Engineer: The target is the intein N-terminal splicing region from Anaeromicropila populeti.

Target sequence: MNGGCFVAGTLVLTEDGQKPIEEVKAGDIVQSENPETGEKACKKVVRTFVHMKDELIHVWIAGEEIITTREHPFYVEGEGFVGADDLQRGDRVRLECGKQALVEQVTVEKLTNMVKVYNFEVEDFHTYYDTSITIVYNDSITSYRSNTL

Starting minibinder: GILEKLEELKDEVFEIEEKIVDKLFKIFDKIKDKFEKLIEKLGGKAKEIVEKEKKKFRKLKFKIMYKSKKIFDKIINKIEKAEEKVEKILNQ

A model of the two together, with the target as the first chain:
Amino acid sequence: MNGGCFVAGTLVLTEDGQKPIEEVKAGDIVQSENPETGEKACKKVVRTFVHMKDELIHVWIAGEEIITTREHPFYVEGEGFVGADDLQRGDRVRLECGKQALVEQVTVEKLTNMVKVYNFEVEDFHTYYDTSITIVYNDSITSYRSNTL
Amino acid sequence: GILEKLEELKDEVFEIEEKIVDKLFKIFDKIKDKFEKLIEKLGGKAKEIVEKEKKKFRKLKFKIMYKSKKIFDKIINKIEKAEEKVEKILNQ
Repeated sequence: MNGGCFVAGTLVLTEDGQKPIEEVKAGDIVQSENPETGEKACKKVVRTFVHMKDELIHVWIAGEEIITTREHPFYVEGEGFVGADDLQRGDRVRLECGKQALVEQVTVEKLTNMVKVYNFEVEDFHTYYDTSITIVYNDSITSYRSNTL
Repeated sequence: GILEKLEELKDEVFEIEEKIVDKLFKIFDKIKDKFEKLIEKLGGKAKEIVEKEKKKFRKLKFKIMYKSKKIFDKIINKIEKAEEKVEKILNQ
């Protein structure tokens, strides 16, 4: 498992525009960002993941809704990485290229039936953009730097 | 064949990881509930201190989840390296 996942319909920023995450496949080229240097480059999707979940976290940031799983990491300014289930209204989260926004609302949705959630691994930088406003840290968190605590 | 068995092993490792993550979240939920119950009973400065410790707990929680992920990533990487070696032999 490579961190948090997203529901179907979540848009991912590819080299050719936006694509629903459930349509992303190995070999696709996505826009990515080196989380240590800020370097932007298009990178290849190495593999994809699908999981079944009965709990979703709804996060509102910059007027957009992100629907993800409880373990999905957000970088909170002044605190570091925090899982989606621990975000609070007023937390300042880091977005693309040093931009930031306040968390407007966080809600938990418990479901009676399991739903599919999606993620994928990106080569080299291990990041991608969802809905064009947030950087999603998958395997890039494995490059943890202790001085960011 | 061998490659199929290695893929099945990766699937089993992912399933184990998912179960461990679920158990960790259940433990963290119990700890969070205990913080919240304590905060309900307190007032003034004592309440503020416990609320601050609860907030520090969310950092610790994420750190533990991250370390768990790192362990499983290492296991998956070893299986993938074994797959690479087998593929090289089969392609000769």

Analyst: Every structure and binding outcome here is a computational estimate, and none has been measured.

Engineer: Take methionine in place of the binder's Lys70, a second-helix residue with no steady target contact. Is the prediction gain, loss or no change?

Analyst: Essentially no change. Methionine finds no lasting partner either, although the neighbouring Lys69 now rests against the target's Ile141. The starting design remains the reference, the best so far.

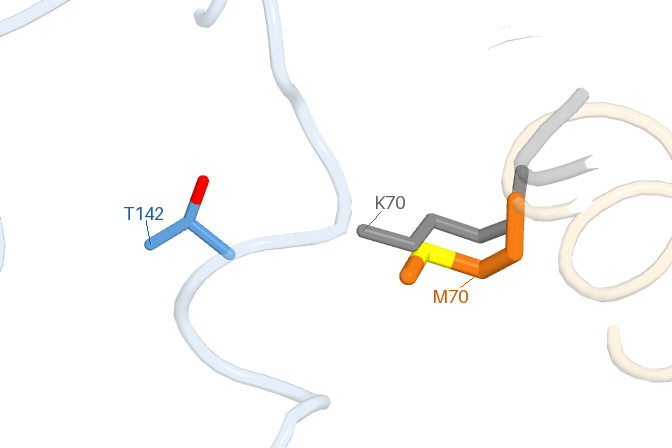
Methionine in place of binder Lys70 near target Thr142, with the old side chain gray, the new one orange and target residues blue. Dashes in these pictures mark polar contacts in a single prediction; a bond that most other predictions lack is treated as absent in the text.

Engineer: Lys32, on the binder's first helix, only grazes the target's Asp85 and Asp86. With arginine in its place, is the predicted binder stronger or weaker?

Analyst: Stronger, and this variant becomes the reference. Arg32 forms salt bridges with both aspartates and a hydrogen bond to the backbone of Asp85. Its broad guanidinium group can serve several acceptors at once, which probably outweighs the like charge of the target's nearby Arg70.

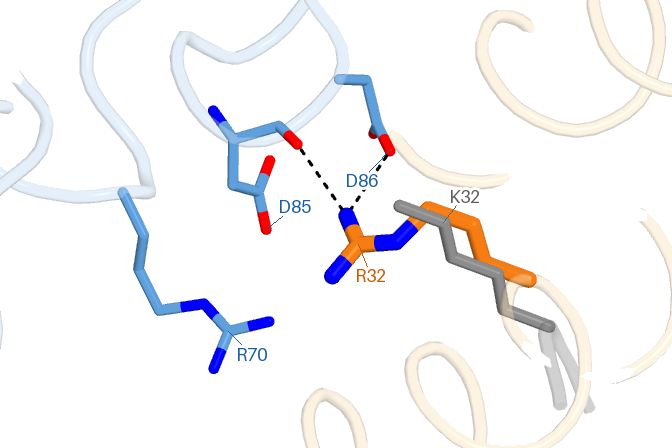
Arginine in place of binder Lys32, with target Arg70, Asp85 and Asp86.

Engineer: Now tyrosine in place of Phe14, isoleucine in place of Val21 and isoleucine in place of Lys61. The first two positions have no steady contact in the reference, while Lys61, on the second helix, forms salt bridges with the target's Asp85 and Asp86. Is this variant worth pursuing?

Analyst: No, it is predicted to bind far worse, with no reliable placement on the target. Losing the lysine's salt bridges is a plausible cause, but the three mutations arrive together, so none can be singled out.

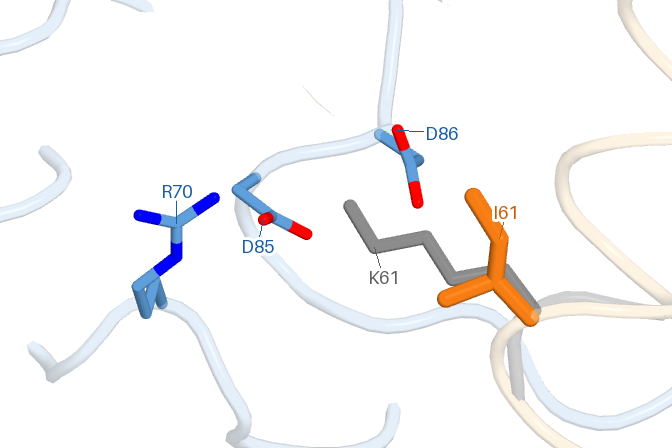
Isoleucine in place of binder Lys61, overlaid on the earlier design's pose, with target Arg70, Asp85 and Asp86.

Engineer: The binder's Arg58, on the second helix, forms salt bridges with the target's Glu79 and Asp91, lies against Val82 and Asp86, and hydrogen-bonds to the Asp86 backbone. Any penalty from asparagine in its place?

Analyst: Yes, a large predicted penalty, and the complex has no trustworthy arrangement. Asparagine is short and neutral, so it presumably cannot span two acidic groups as arginine does.

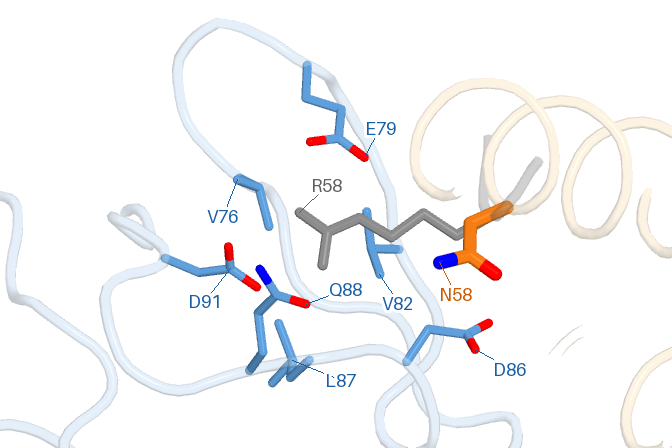
Asparagine in place of binder Arg58, overlaid on the earlier design's pose, with target residues including Glu79, Val82, Asp86 and Asp91.

Engineer: Consider threonine in place of Glu15, lysine in place of Phe25 and valine in place of Lys69. Glu15 has no steady partner, Phe25 lies against the target's Arg70 and Glu71, and Lys69 meets its Met1, Thr142 and Ser143. Does the binder stick better?

Analyst: No, predicted binding is worse. Thr15 stays unengaged. Lys25 forms a salt bridge with Glu71 but loses the Arg70 packing and sits near the target's positive Lys53, while Val69 keeps only Met1. The binder's Glu17 also pairs with target Arg145. The lost packing may outweigh the new bridges, though the mutations' effects cannot be separated.

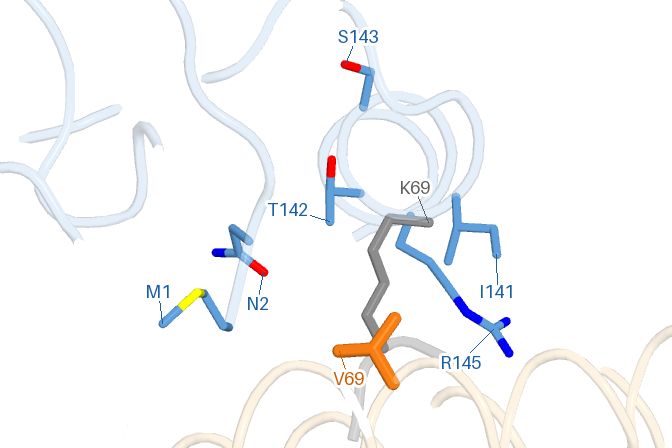
Valine in place of binder Lys69, with target residues including Met1, Thr142 and Ser143.

Engineer: The binder's Tyr66, on the second helix, rests on the target's Thr142. How does histidine in its place affect the bound state?

Analyst: Its predicted stability is about the same. His66 only brushes the target's Met1, Asp139, Ser140 and Ser143, which suggests that the Thr142 contact contributes little. The reference keeps tyrosine.

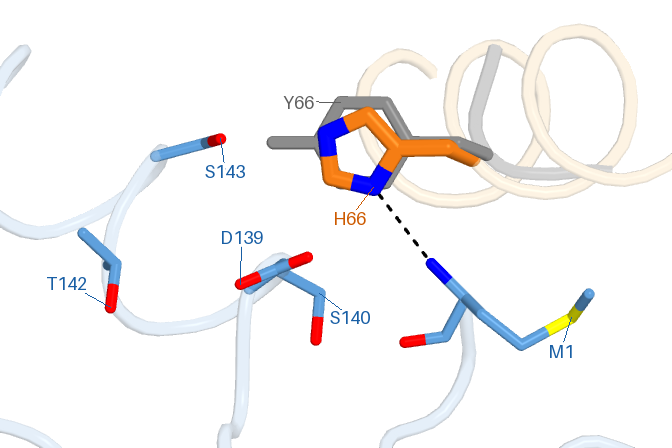
Histidine in place of binder Tyr66, with target Met1, Asp139, Ser140, Thr142 and Ser143.

Engineer: Back to Arg58 and its bridges to the target's Glu79 and Asp91. Gain, loss or no change with histidine in its place?

Analyst: A large predicted loss, with no dependable binding geometry. Histidine can donate hydrogen bonds, but it is shorter and mostly uncharged at neutral pH. Together with asparagine, it suggests that this site needs reach and positive charge, beyond polarity alone.

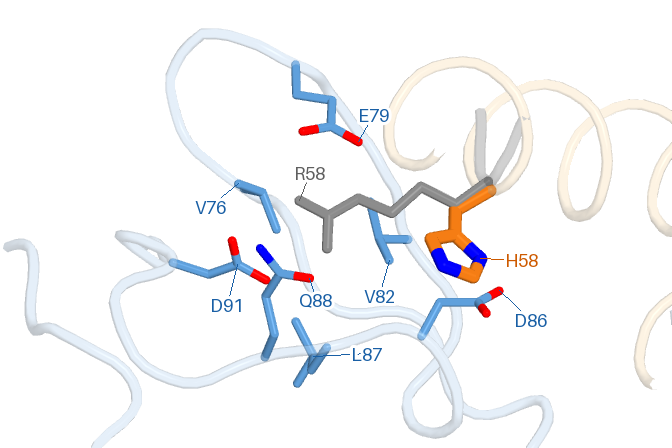
Histidine in place of binder Arg58, overlaid on the earlier design's pose, with target residues including Glu79, Val82, Asp86 and Asp91.

Engineer: Lys54, one helical turn from Arg58, just skims the target's Gln88. Stronger or weaker with glutamate in its place?

Analyst: Much weaker, by prediction. Glu54 holds no steady contact, and the binder shifts. Arg32 loses its bridge to the target's Asp85, and Arg58 loses both its Val82 packing and its Asp91 bridge. A negative charge beside this acidic patch is probably repelled, so even a peripheral position can disturb central contacts.

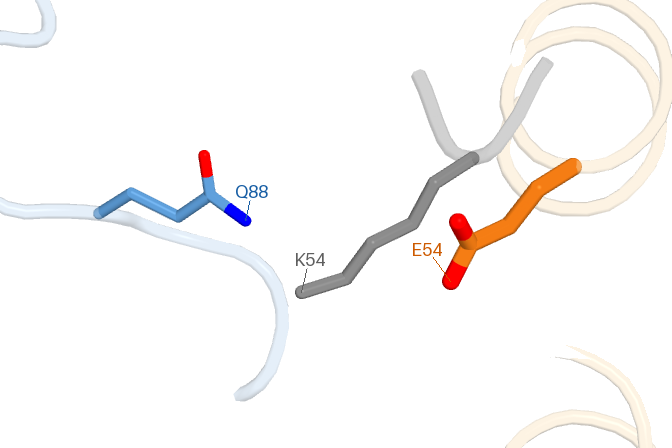
Glutamate in place of binder Lys54, with target Gln88.

Engineer: Phe14, on the first helix, has no lasting target contact in the reference. Is histidine in its place worth pursuing?

Analyst: Not for binding, which is predicted to stay about level. His14 is equally unengaged. The binder's Phe62 and Tyr66 pick up contacts with the target's Leu149, without evident benefit.

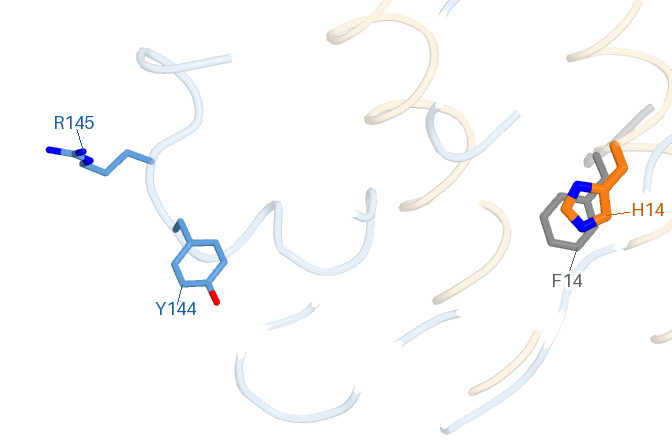
Histidine in place of binder Phe14, with target Tyr144 and Arg145.

Engineer: Lys61 pairs with the target's Asp85 and Asp86, close to its Arg70. Any penalty from tyrosine in its place, as a lone mutation?

Analyst: Yes, a heavy predicted penalty, and the binder's position becomes uncertain. A bulky, neutral ring probably cannot replace a flexible positive side chain beside two carboxylates. This also strengthens the suspicion about the earlier isoleucine here.

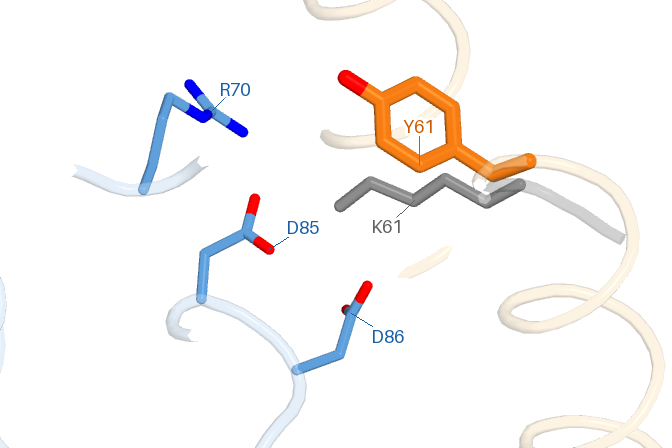
Tyrosine in place of binder Lys61, overlaid on the earlier design's pose, with target Arg70, Asp85 and Asp86.

Engineer: Further along the second helix, Glu80 forms a salt bridge with the target's Arg145. Does isoleucine in its place improve binding?

Analyst: No, predicted binding stays roughly where it was, and the reference stands. Ile80 has no steady partner, so the bridge seems dispensable, perhaps because it lies at the rim, where water weakens charge pairs.

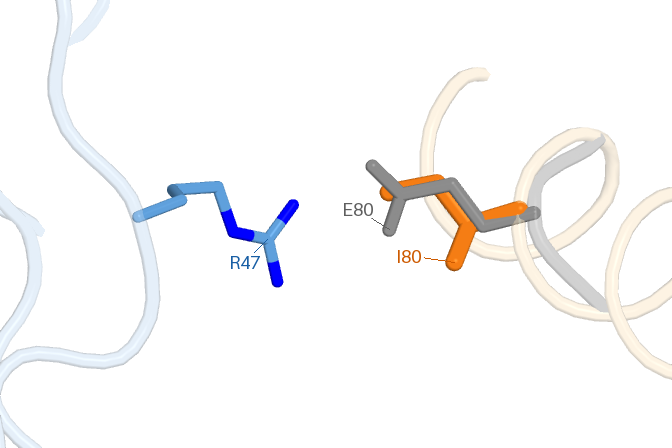
Isoleucine in place of binder Glu80, with the old binder overlaid on the new pose and target Arg47 shown.

Engineer: Lys59, next to Arg58, makes only glancing contact with the target's Glu79. What does valine in its place do to the bound state?

Analyst: It is predicted to stabilise it, and this becomes the reference, carrying Arg32 and Val59. The binder shifts, and valine sits against Glu79. The lysine was making no salt bridge, so a compact side chain that meets the glutamate's carbon stem may simply fit better.

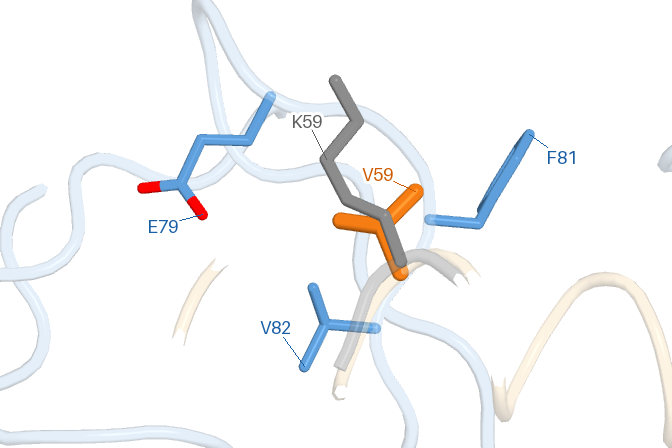
Valine in place of binder Lys59, with target Glu79, Phe81 and Val82.

Engineer: In this reference, Lys69 lies against the target's Asn2 and forms a salt bridge with Asp139. Gain, loss or no change from leucine in its place?

Analyst: A predicted loss. Leu69 gives up both contacts and merely grazes the target's Gly3. Elsewhere, binder Phe14 meets target Phe49 and binder Lys55 pairs with target Glu79, but these do not compensate. These polar loops seem to suit lysine better than a branched hydrocarbon, consistent with the earlier variant containing valine.

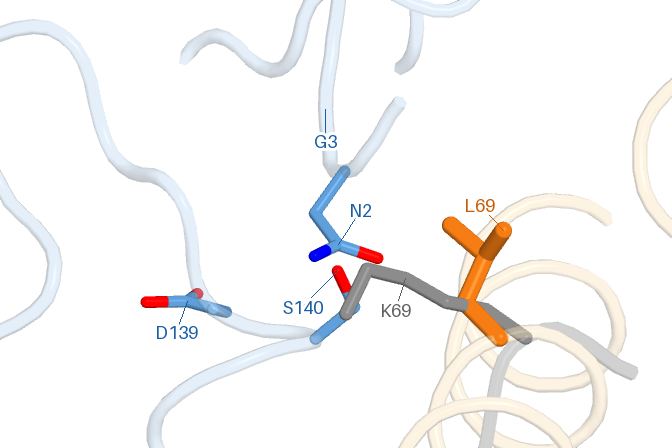
Leucine in place of binder Lys69, with target Asn2, Gly3, Asp139 and Ser140.

Engineer: Lys61 still bridges to the target's Asp85 and Asp86. Is the binder stronger or weaker with asparagine in its place?

Analyst: Far weaker in the prediction. Asn61 hydrogen-bonds to Asp86, but both salt bridges vanish and the binder moves. Arg32 loses its hydrogen bond to the Asp85 backbone, and Lys69 its bridge to Asp139. Hydrophobic, aromatic and polar replacements all remove the positive charge, which points to that charge as the requirement.

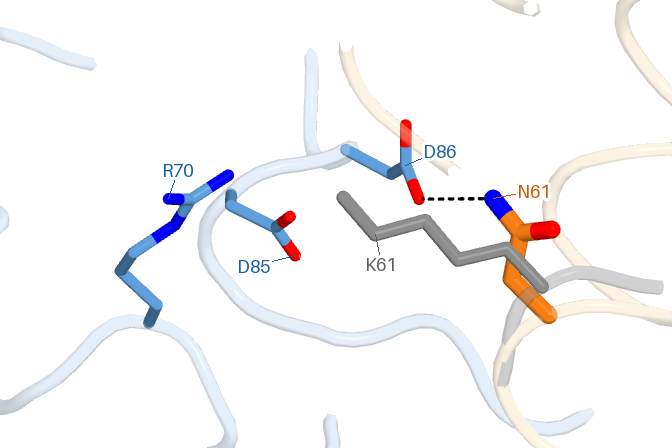
Asparagine in place of binder Lys61, with target Arg70, Asp85 and Asp86.

Engineer: Take alanine in place of Asp33, phenylalanine in place of Lys54 and tyrosine in place of Glu80. Asp33, on the first helix, has no steady contact, while Lys54 skims the target's Gln88 and Glu80 its Arg47. Is this worth pursuing?

Analyst: Yes, it is predicted to bind better and becomes the reference. Ala33 stays unengaged, Phe54 lies against Gln88, and Tyr80 against the target's Ile141. As the binder shifts, its Phe62 and Tyr66 reach target Met1 and its Asp73 meets Ile141, while Lys69 loses Asn2 and Asp139.

The rings may add useful packing, and removing Asp33 may ease repulsion near the acidic patch, but no single mutation can take the credit. Position 54 can evidently do without a positive charge in this combination.

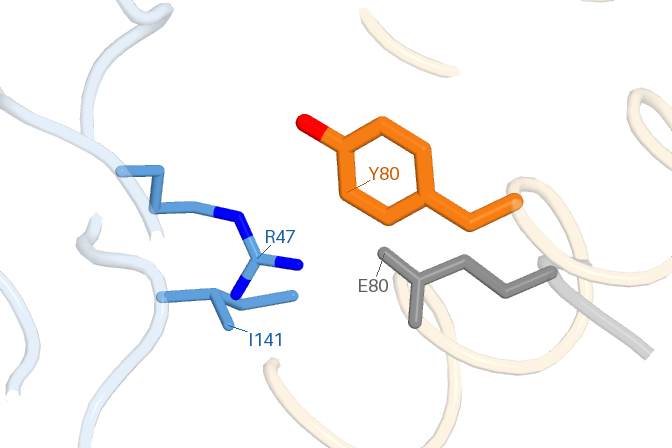
Tyrosine in place of binder Glu80, with target Arg47 and Ile141.

Engineer: Which design is best overall?

Analyst: That one, carrying Arg32, Ala33, Phe54, Val59 and Tyr80. It is predicted to bind far better than the start, with a confidently modelled interface.

Final sequence: GILEKLEELKDEVFEIEEKIVDKLFKIFDKIRAKFEKLIEKLGGKAKEIVEKEFKKFRVLKFKIMYKSKKIFDKIINKIYKAEEKVEKILNQ

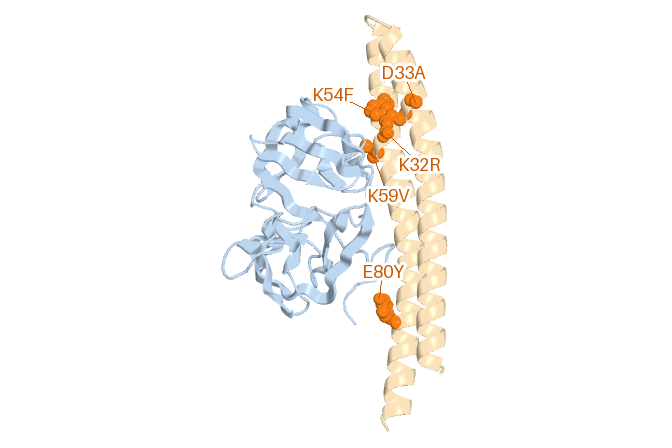
The whole final complex, with the target pale blue, the binder pale orange and side chains that differ from the start as orange spheres.

Engineer: What does this target want from a binder?

Analyst: Above all, the predictions favor long, positive side chains facing its acidic patch: binder Arg58 against target Glu79 and Asp91, and binder Lys61 and Arg32 against Asp85 and Asp86.

Around them, the favored design relies on packing. Binder Phe62 covers target Met1, Pro73, Phe81 and Val82, and Phe25 lies against Arg70 and Glu71, though neither is tested alone. Compact Val59 suits Glu79, while Phe54 on Gln88 and Tyr80 on Ile141 are supported only as a package with Ala33. Binder position 69 prefers lysine to leucine, whereas 14, 66, 70 and 80 tolerate the single substitutions tried.

The predictions argue against neutral replacements at binder positions 58 and 61, even ones that can hydrogen-bond, and against a negative charge at 54.